# Editing a nanobody against a bacterial dinitrogenase iron-molybdenum cofactor biosynthesis protein

The target is a bacterial dinitrogenase iron-molybdenum cofactor biosynthesis protein.

Target sequence: MKIAVTYDENQNVFQHFGHTEQFKIYEIENNEIISSKILSSDGEGHSALAQLLENENIDKLICGGIGGCAVNALGQAGIEIFAGISGSADEAVNALLNGTLEQTTSPNCNHHGEGHQHHHGEGHSCGHSCH

Starting nanobody, with each chain numbered sequentially: DVQLVESGGGLVQAGGSLRLSCAASGFTLSKYFAYWGRQAPGKGREWVSGISRDGDFKYYASSVKGRFTISRDNAKNTLYLQMNNLKPEDTALYYCATSWIALPQYLDLAPYWGQGTQVTVSS

Predicted starting complex, target first:
């Protein structure tokens, strides 16, 4: 099993999936981390990031904040998403393996349709434009 | 071909219990986070509970925590909601849905939705 974490320069979970410049990829065997590596992404948009992780055969993603377009792309790639995570990347992976990882909900995920129909067609839908 | 079908609703007295089932057909439920929502008359939809693809992570709205238990049987392609200590305010149409992620802010991304099963709790 392979787990990817959005990874910052301080060894923490990077908070903005669409701007992720690197991932830490953990290879898991018998519920233990057997190796890890850094994978650079060049800061591409959500579609390229999802394709990169699919090409790496990632099973699970740990991330911080994530937009609806990225959720869709990752879901269609068969990647299980654990979002709203902060702090140490290594500790997050261990928490996932131990069944103790808690996802922090964000009730205001930048819905521009926040209770009113005032969008020019694209802003009403849940999730933002994916292009 | 693709369906989510809820069952197990009905009329129950306050303090009673019900077990809801949601059977998936035409697709593999284990590819998704799954959740239960409800809609009471004259109110908006409320997220109730969600569960990860393998069942290791379970989430509950504060209004139901400690009373409701979500579960899944991936071999039977089925989602469950055990509802204990039911209250009149739990009266609603209960529906299941799939999602890529079990967080309330992404509910509108659900690829599949059921029609719902009515739960009525009398005082």
């Amino acid at each position: 099993m392979k787990i990817a974490v959005t990874y910052d320069e301080n060894q923490n979970v990077f908070q903005h999936f669409g701007h992720t410049e690197q991932f830490k990829i953990y290879e898991i065997e018998n519920n233990e981390i057997i190796s890890s590596k850094i994978l650079s992404s060049d800061g591409e948009g959500h579609s390229a990031l999802a394709q990169l992780l699919e090409n790496e055969n990632i099973d699970k993603l740990i991330c911080g904040g994530i937009g609806g377009c990225a959720v869709n792309a990752l879901g269609q790639a068969g990647i299980e998403i654990f979002a709203g995570i902060s702090g140490s990347a290594d500790e997050a992976v261990n928490a996932l393996l131990n069944g103790t990882l808690e996802q922090t909900t964000s009730p205001n995920c930048n819905h521009h349709g926040e209770g009113h129909q005032h969008h020019h067609g694209e802003g009403h839908s849940c999730g933002h434009s994916c292009h | 071909d693709v369906q989510l079908v809820e069952s197990g609703g009905g009329l129950v007295q306050a303090g009673g219990s019900l077990r809801l089932s949601c059977a998936a057909s035409g697709f593999t439920l284990s590819k998704y986070f799954a959740y239960w929502g409800r809609q009471a008359p004259g109110k908006g939809r409320e997220w109730v509970s969600g569960i990860s693809r393998d069942g290791d992570f379970k989430y509950y709205a504060s209004s139901v925590k400690g009373r409701f238990t979500i579960s899944r049987d991936n071999a039977k392609n089925t989602l469950y909601l055990q509802m204990n200590n039911l209250k009149p305010e739990d009266t609603a149409l209960y529906y299941c849905a799939t999602s890529w992620i079990a967080l309330p802010q992404y509910l509108d991304l659900a690829p599949y939705w059921g029609q719902g099963t009515q739960v009525t709790v009398s005082s």

Every effect comes from comparing predicted interfaces, so structures and outcomes alike are computed, not measured.

## I101V

Shortening CDR3 residue I101 to valine is predicted to diminish binding. The isoleucine rests against the target's V71 and I81, whereas the mutant cannot be placed reliably on the target. Valine is just one carbon smaller, which suggests that reach matters at this hydrophobic patch. The starting design remains the current lead.

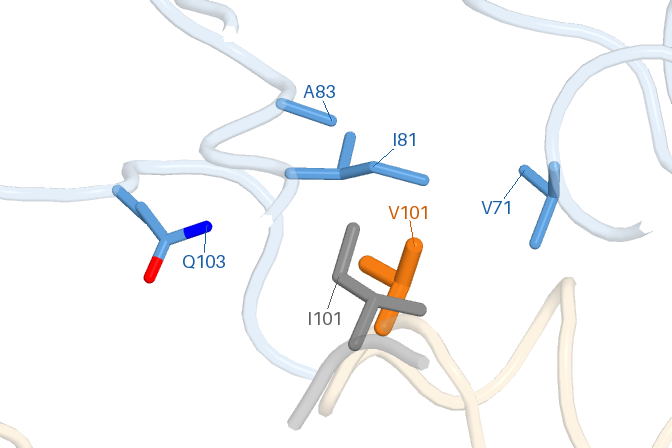
I101V with the old side chain in gray, the new one in orange, and target residues V71, I81, A83 and Q103 in blue. The close-ups each come from a single predicted structure, whose polar contacts are dashed; some don't hold up in repeat predictions, and the text doesn't count them.

## Y106F

Y106F, in CDR3, leaves predicted binding about the same. Tyrosine hydrogen bonds to the backbone of target I66 and lies against I66, G68 and V71. Phenylalanine gives up the bond but covers those residues plus G67, so the hydroxyl appears dispensable. The current lead keeps Y106.

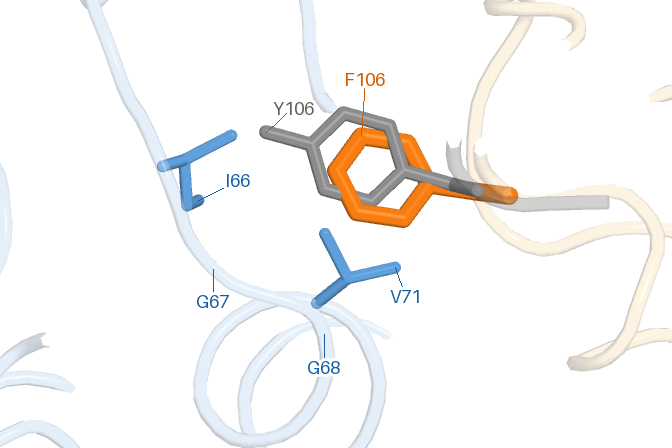
Y106F beside target residues I66, G67, G68 and V71.

## F57G

With F57G in CDR2, the nanobody is expected to be a far weaker binder. F57 nestles among the target's F82, L96, G99 and L101, and without it no dependable binding mode emerges. Glycine removes the whole side chain and loosens the backbone, and either could contribute. The edit is dropped.

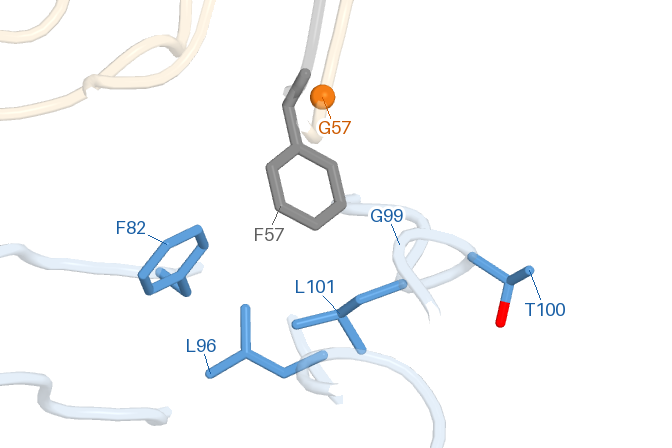
F57G with target residues F82, L96, G99 and L101.

## Y106H

The CDR3 edit Y106H is disfavored by the calculation and is set aside. Tyrosine covers target I66, G68 and V71, while the histidine mutant's placement is uncertain. Since phenylalanine is tolerated, the likely requirement is a broad, mostly nonpolar ring, which the smaller, more polar histidine supplies poorly.

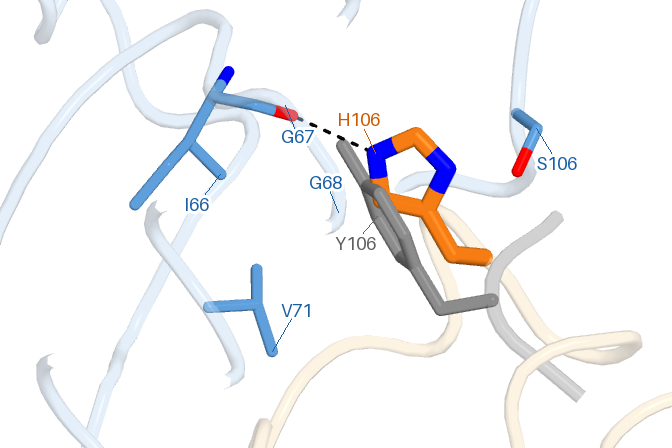
Y106H near target residues I66, G67, G68, V71 and S106.

## W100T

Replacing CDR3's W100 with threonine makes the nanobody much less likely to bind, by the model. Tryptophan spreads over V71, N72, G75 and Q76 on a target helix and hydrogen bonds to N72. The mutant yields no trustworthy complex, so it is only an inference that short, branched threonine neither covers this helix nor offers suitable replacement contacts. W100 stays.

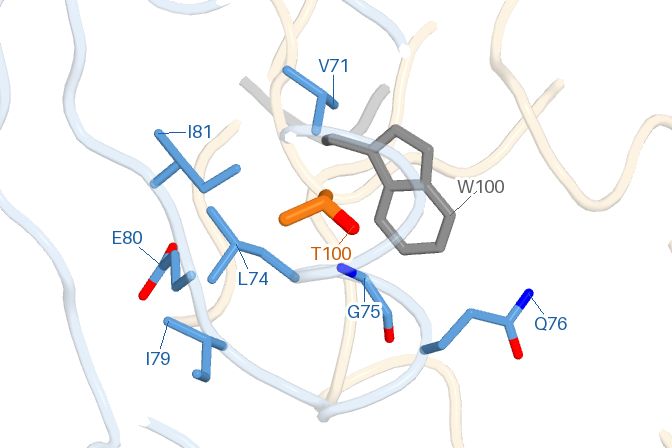
W100T with target residues V71, G75, Q76 and I81.

## R53E

R53E reverses a charge in CDR2 and is predicted to diminish binding sharply. R53 hydrogen bonds to the backbone of target G78, leans on E80, and bonds to E80 through its own backbone. The mutant has no well-defined position on the target. Glutamate cannot donate a hydrogen bond as arginine does, and it would plausibly be repelled by the target's E80. The current lead is unchanged.

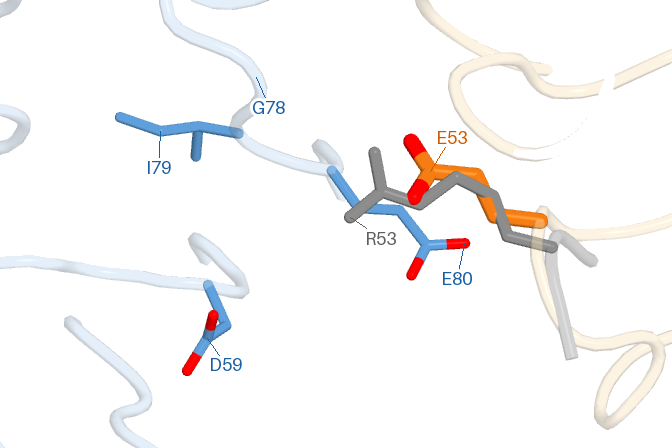
R53E among target residues D59, G78, I79 and E80.

## F33V

The CDR1 edit F33V is favored by the calculation. Phenylalanine presses against target E80, which valine only grazes, and a salt bridge appears between binder D54 and target K60. Removing a bulky ring beside a charged residue may let the neighboring loops settle more comfortably. This mutant becomes the current lead.

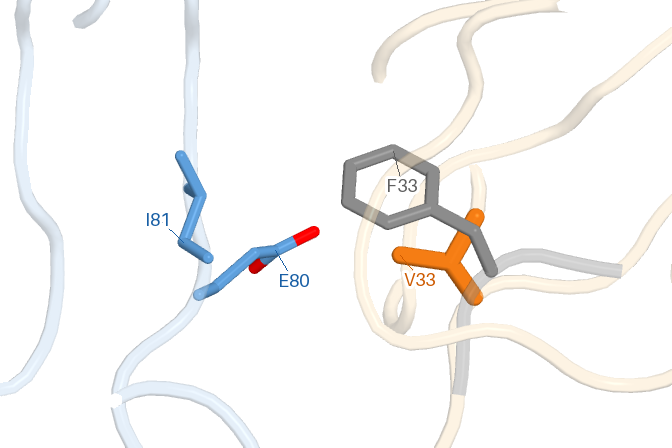
F33V next to target residues E80 and I81.

## Q105D

Adding Q105D in CDR3 makes no clear difference to predicted binding. In the current lead, Q105 only brushes the target's T105 and N110, while aspartate hydrogen bonds to the backbone of target S106. That bond may merely repay the cost of taking a charged group partly out of water. The edit is not carried forward.

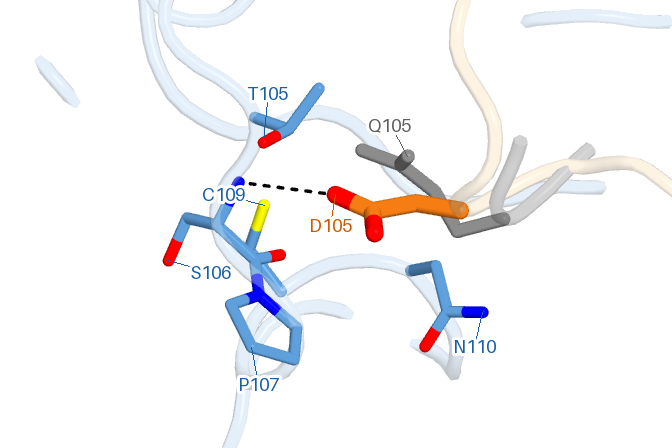
Q105D alongside target residues T105, S106, P107 and N110.

## F57N

F57N, in CDR2, is predicted to boost binding. Asparagine keeps phenylalanine's contact with target F82 and G99, and trades the packing against L96 and L101 for a hydrogen bond to the L96 backbone. A compact amide seems well suited to the exposed main chain at this helix end, something glycine has no side chain to exploit.

Other contacts shift too. Binder S52 now meets target F82, binder Y59 moves its hydrogen bond from target Q103 to the L101 backbone, and binder W100 loses its bond to target N72 while pairing backbone to backbone with I81. Binder R53 loses a bond to the target's I79 backbone. The gain may therefore be spread across the interface. The current lead now carries F33V and F57N.

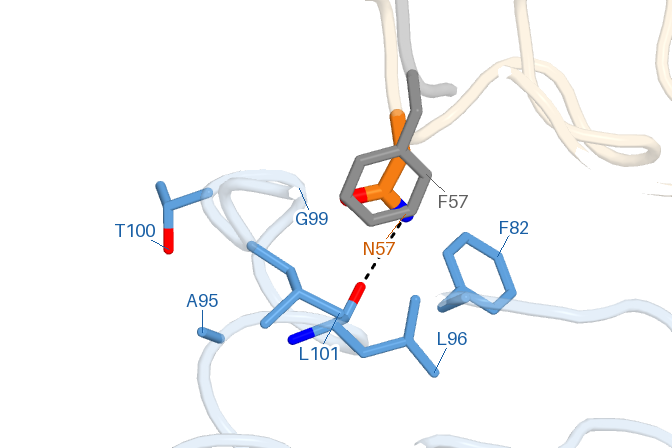
F57N with target residues F82, L96, G99 and L101.

## D56R

The D56R mutant, also altered in CDR2, is expected to be a stronger binder. Aspartate hardly reaches target G99, whereas arginine hydrogen bonds to target N31 and the backbone of L97. Binder N57 adds a bond to the target's L101 backbone, though the salt bridge from binder D54 to target K60 disappears. Arginine's length and hydrogen bond donors probably put a nearly idle position to work. D56R joins F33V and F57N in the current lead.

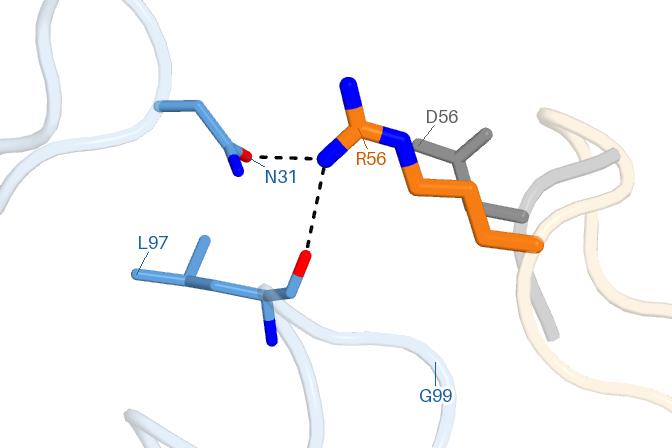
D56R near target residues N31, L97 and G99.

## W100N

With W100N in CDR3, the nanobody is about as likely to bind as the current lead, by the model. Both residues contact target G75 and pair with the I81 backbone. Asparagine replaces tryptophan's packing against target V71 with hydrogen bonds to the V71 and I79 backbones, while binder I101 picks up contact with V71.

Polar contacts can apparently stand in for bulk here. Threonine may lack the geometry for them, although it is tested in an earlier background. The current lead retains W100.

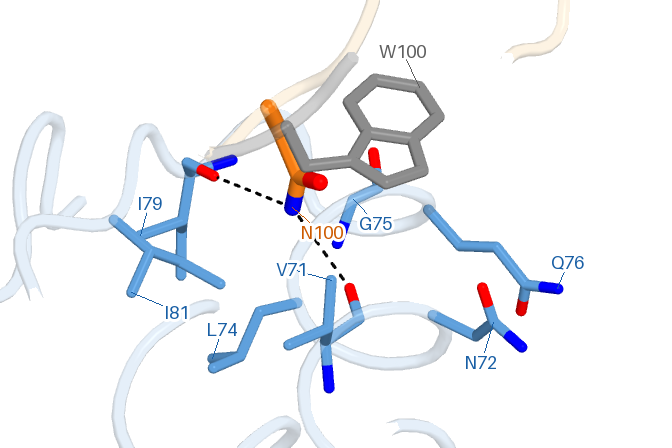
W100N with target residues V71, G75, I79 and I81.

## R53Y

The calculation strongly disfavors R53Y in CDR2. Tyrosine preserves the packing and backbone bond with target E80 but loses arginine's bond to G78. Also gone are the bonds from binder N57 to target L101 and from binder A102 to target Q103. Together with R53E, this suggests that the site prefers a long, flexible, positively charged donor. R53 stays.

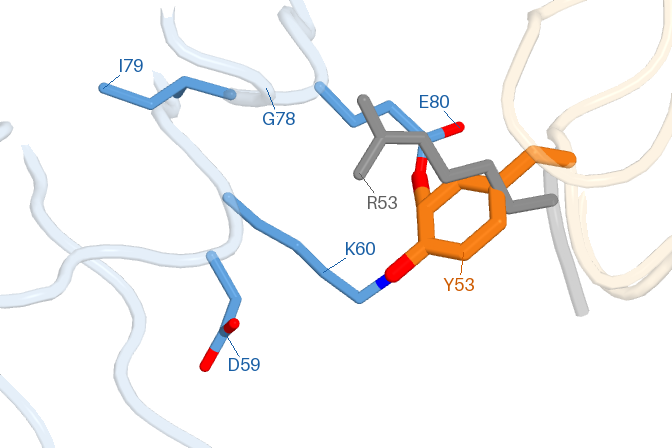
R53Y among target residues D59, K60, G78, I79 and E80.

## A102L

A102L enlarges a CDR3 side chain and is expected to give a weaker binder. Alanine's backbone hydrogen bonds to target Q103, while leucine only skims I81 and Q103. Binder N57 and W100 also lose their bonds to target L101 and I81, respectively. New packing of binder I101 against target V71 and binder Y106 against target I66 does not compensate. The extra bulk probably nudges the loop out of register, and A102 is kept.

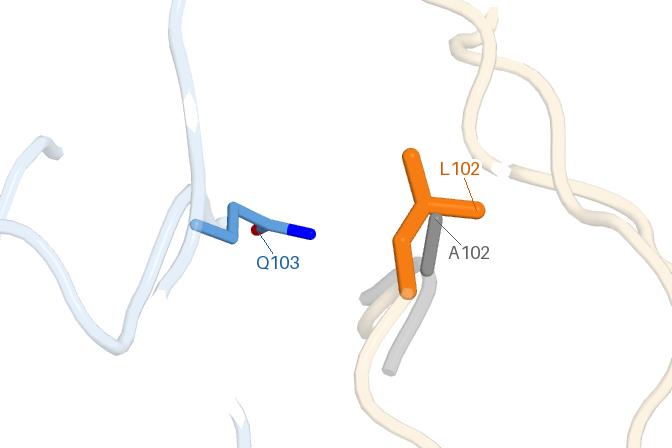
A102L beside target residue Q103.

## N57L

A large drop in binding is predicted for the CDR2 edit N57L, which is discarded. Leucine touches target F82, G99 and L101, but its side chain cannot reproduce asparagine's hydrogen bonds to the L96 and L101 backbones. The pairing of binder W100 with target I81 is lost as well. Because leucine and asparagine are similar in size, and asparagine also outperforms phenylalanine, the amide's hydrogen bonding looks like the deciding feature.

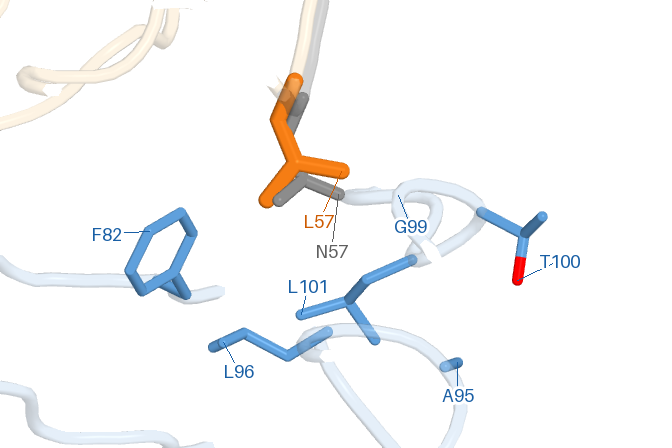
N57L with target residues F82, L96, G99 and L101.

## L103W

By the model, the CDR3 mutant L103W is less likely to bind. Leucine sits against target A83 and Q103. Tryptophan leaves Q103 and spans target G65, I66, A83, G84 and P107, while binder Y106 gains contact with target G67. These wider contacts do not explain the result, but they show that touching more of the target is no guarantee of improvement. L103 remains.

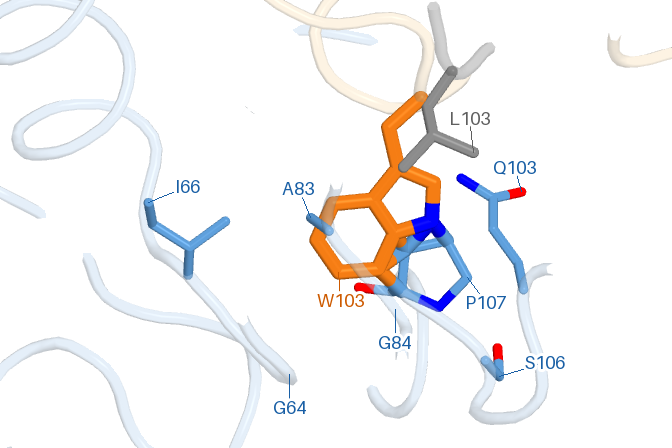
L103W near target residues I66, A83, G84, Q103 and P107.

## K31R

K31R, in CDR1, is essentially neutral in the calculation. Neither lysine nor arginine makes a lasting contact with the target, and the charge is conserved, so there is little reason to expect a change. The current lead keeps K31.

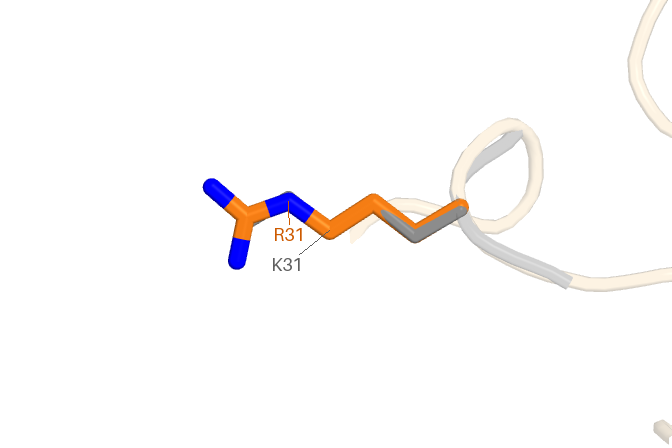
K31R, with no target residue close enough to be drawn.

## Y59D

Y59D in CDR2 is expected to make a much weaker binder. Tyrosine hydrogen bonds to the target's L101 backbone and lies against Q103, whereas aspartate only bonds to Q103. Binder N57, W100 and A102 lose their respective bonds to target L96, I81 and Q103.

Binder W47 and I101 gain packing against target T105 and V71, and binder D54 regains its salt bridge to target K60, but these fall short. Tyrosine's reach and ring seem to help hold the surrounding hydrogen bonds in place. The edit is left out.

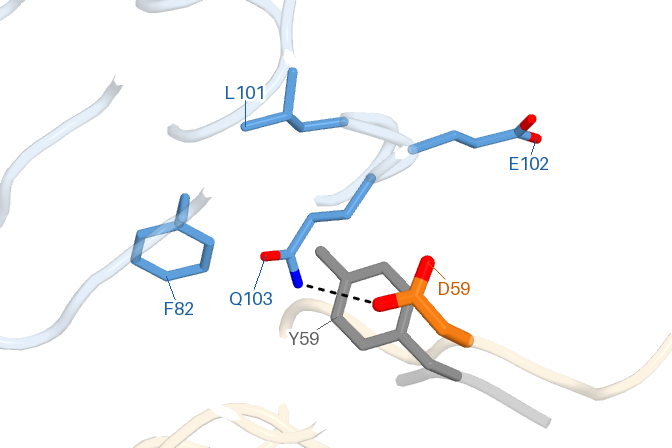
Y59D with target residues F82, L101, E102 and Q103.

## R56P

The CDR2 edit R56P is predicted to diminish binding. Arginine's hydrogen bonds to target N31 and L97 give way to a faint contact with G99, and binder N57 loses its bond to target L101. Binder R53 gains a bond to the target's D59 backbone and a salt bridge with E80, and binder D54 again pairs with target K60. Those gains apparently count for less than the lost bonds, and proline may also constrain the loop. R56 is retained.

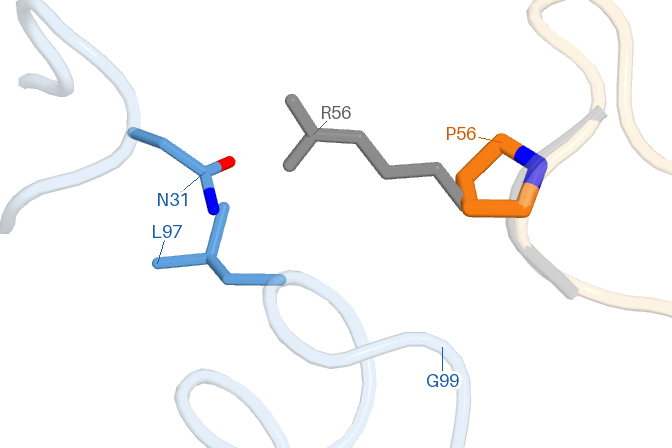
R56P near target residues N31, L97 and G99.

## F33V, D56R and F57N together

The best design overall carries F33V, D56R and F57N. It is expected to be a far stronger binder than the starting nanobody, and its interface is predicted with confidence.

Final sequence: DVQLVESGGGLVQAGGSLRLSCAASGFTLSKYVAYWGRQAPGKGREWVSGISRDGRNKYYASSVKGRFTISRDNAKNTLYLQMNNLKPEDTALYYCATSWIALPQYLDLAPYWGQGTQVTVSS

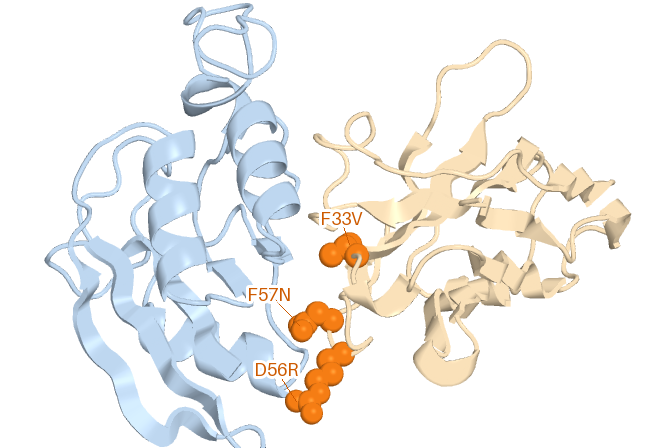
The whole final complex, with the target in pale blue, the binder in pale orange, and the side chains changed by F33V, D56R and F57N as orange spheres.

## What this target wants from a binder

In CDR2, the predictions favor side chains that hydrogen bond to the target's backbone. Binder R53 reaches target G78 while lying against E80, binder R56 reaches target L97 and also N31, binder N57 engages target L96 and L101, and binder Y59 reaches target L101. Nearby in CDR1, valine is preferred to phenylalanine at position 33.

In CDR3, they favor well-fitted nonpolar side chains: isoleucine at 101 against target I81 and A83, leucine at 103 against target A83 and Q103, and tyrosine or phenylalanine at 106 over target G68 and V71. Position 100 accepts tryptophan or asparagine, both of which keep the backbone pairing with target I81, and a small alanine at 102 keeps the bond to target Q103. Binder P104 and L109 also contact the target but are untested, while the edits at binder positions 31 and 105 make little difference.

The predictions argue against acidic residues at binder positions 53 and 59, tyrosine at 53, proline at 56, and glycine or leucine at 57. They also disfavor threonine at 100, valine at 101, histidine at 106, and added bulk at 102 or 103. An extra salt bridge or broader packing is generally a poor trade here when it costs the backbone hydrogen bonds that run through the interface.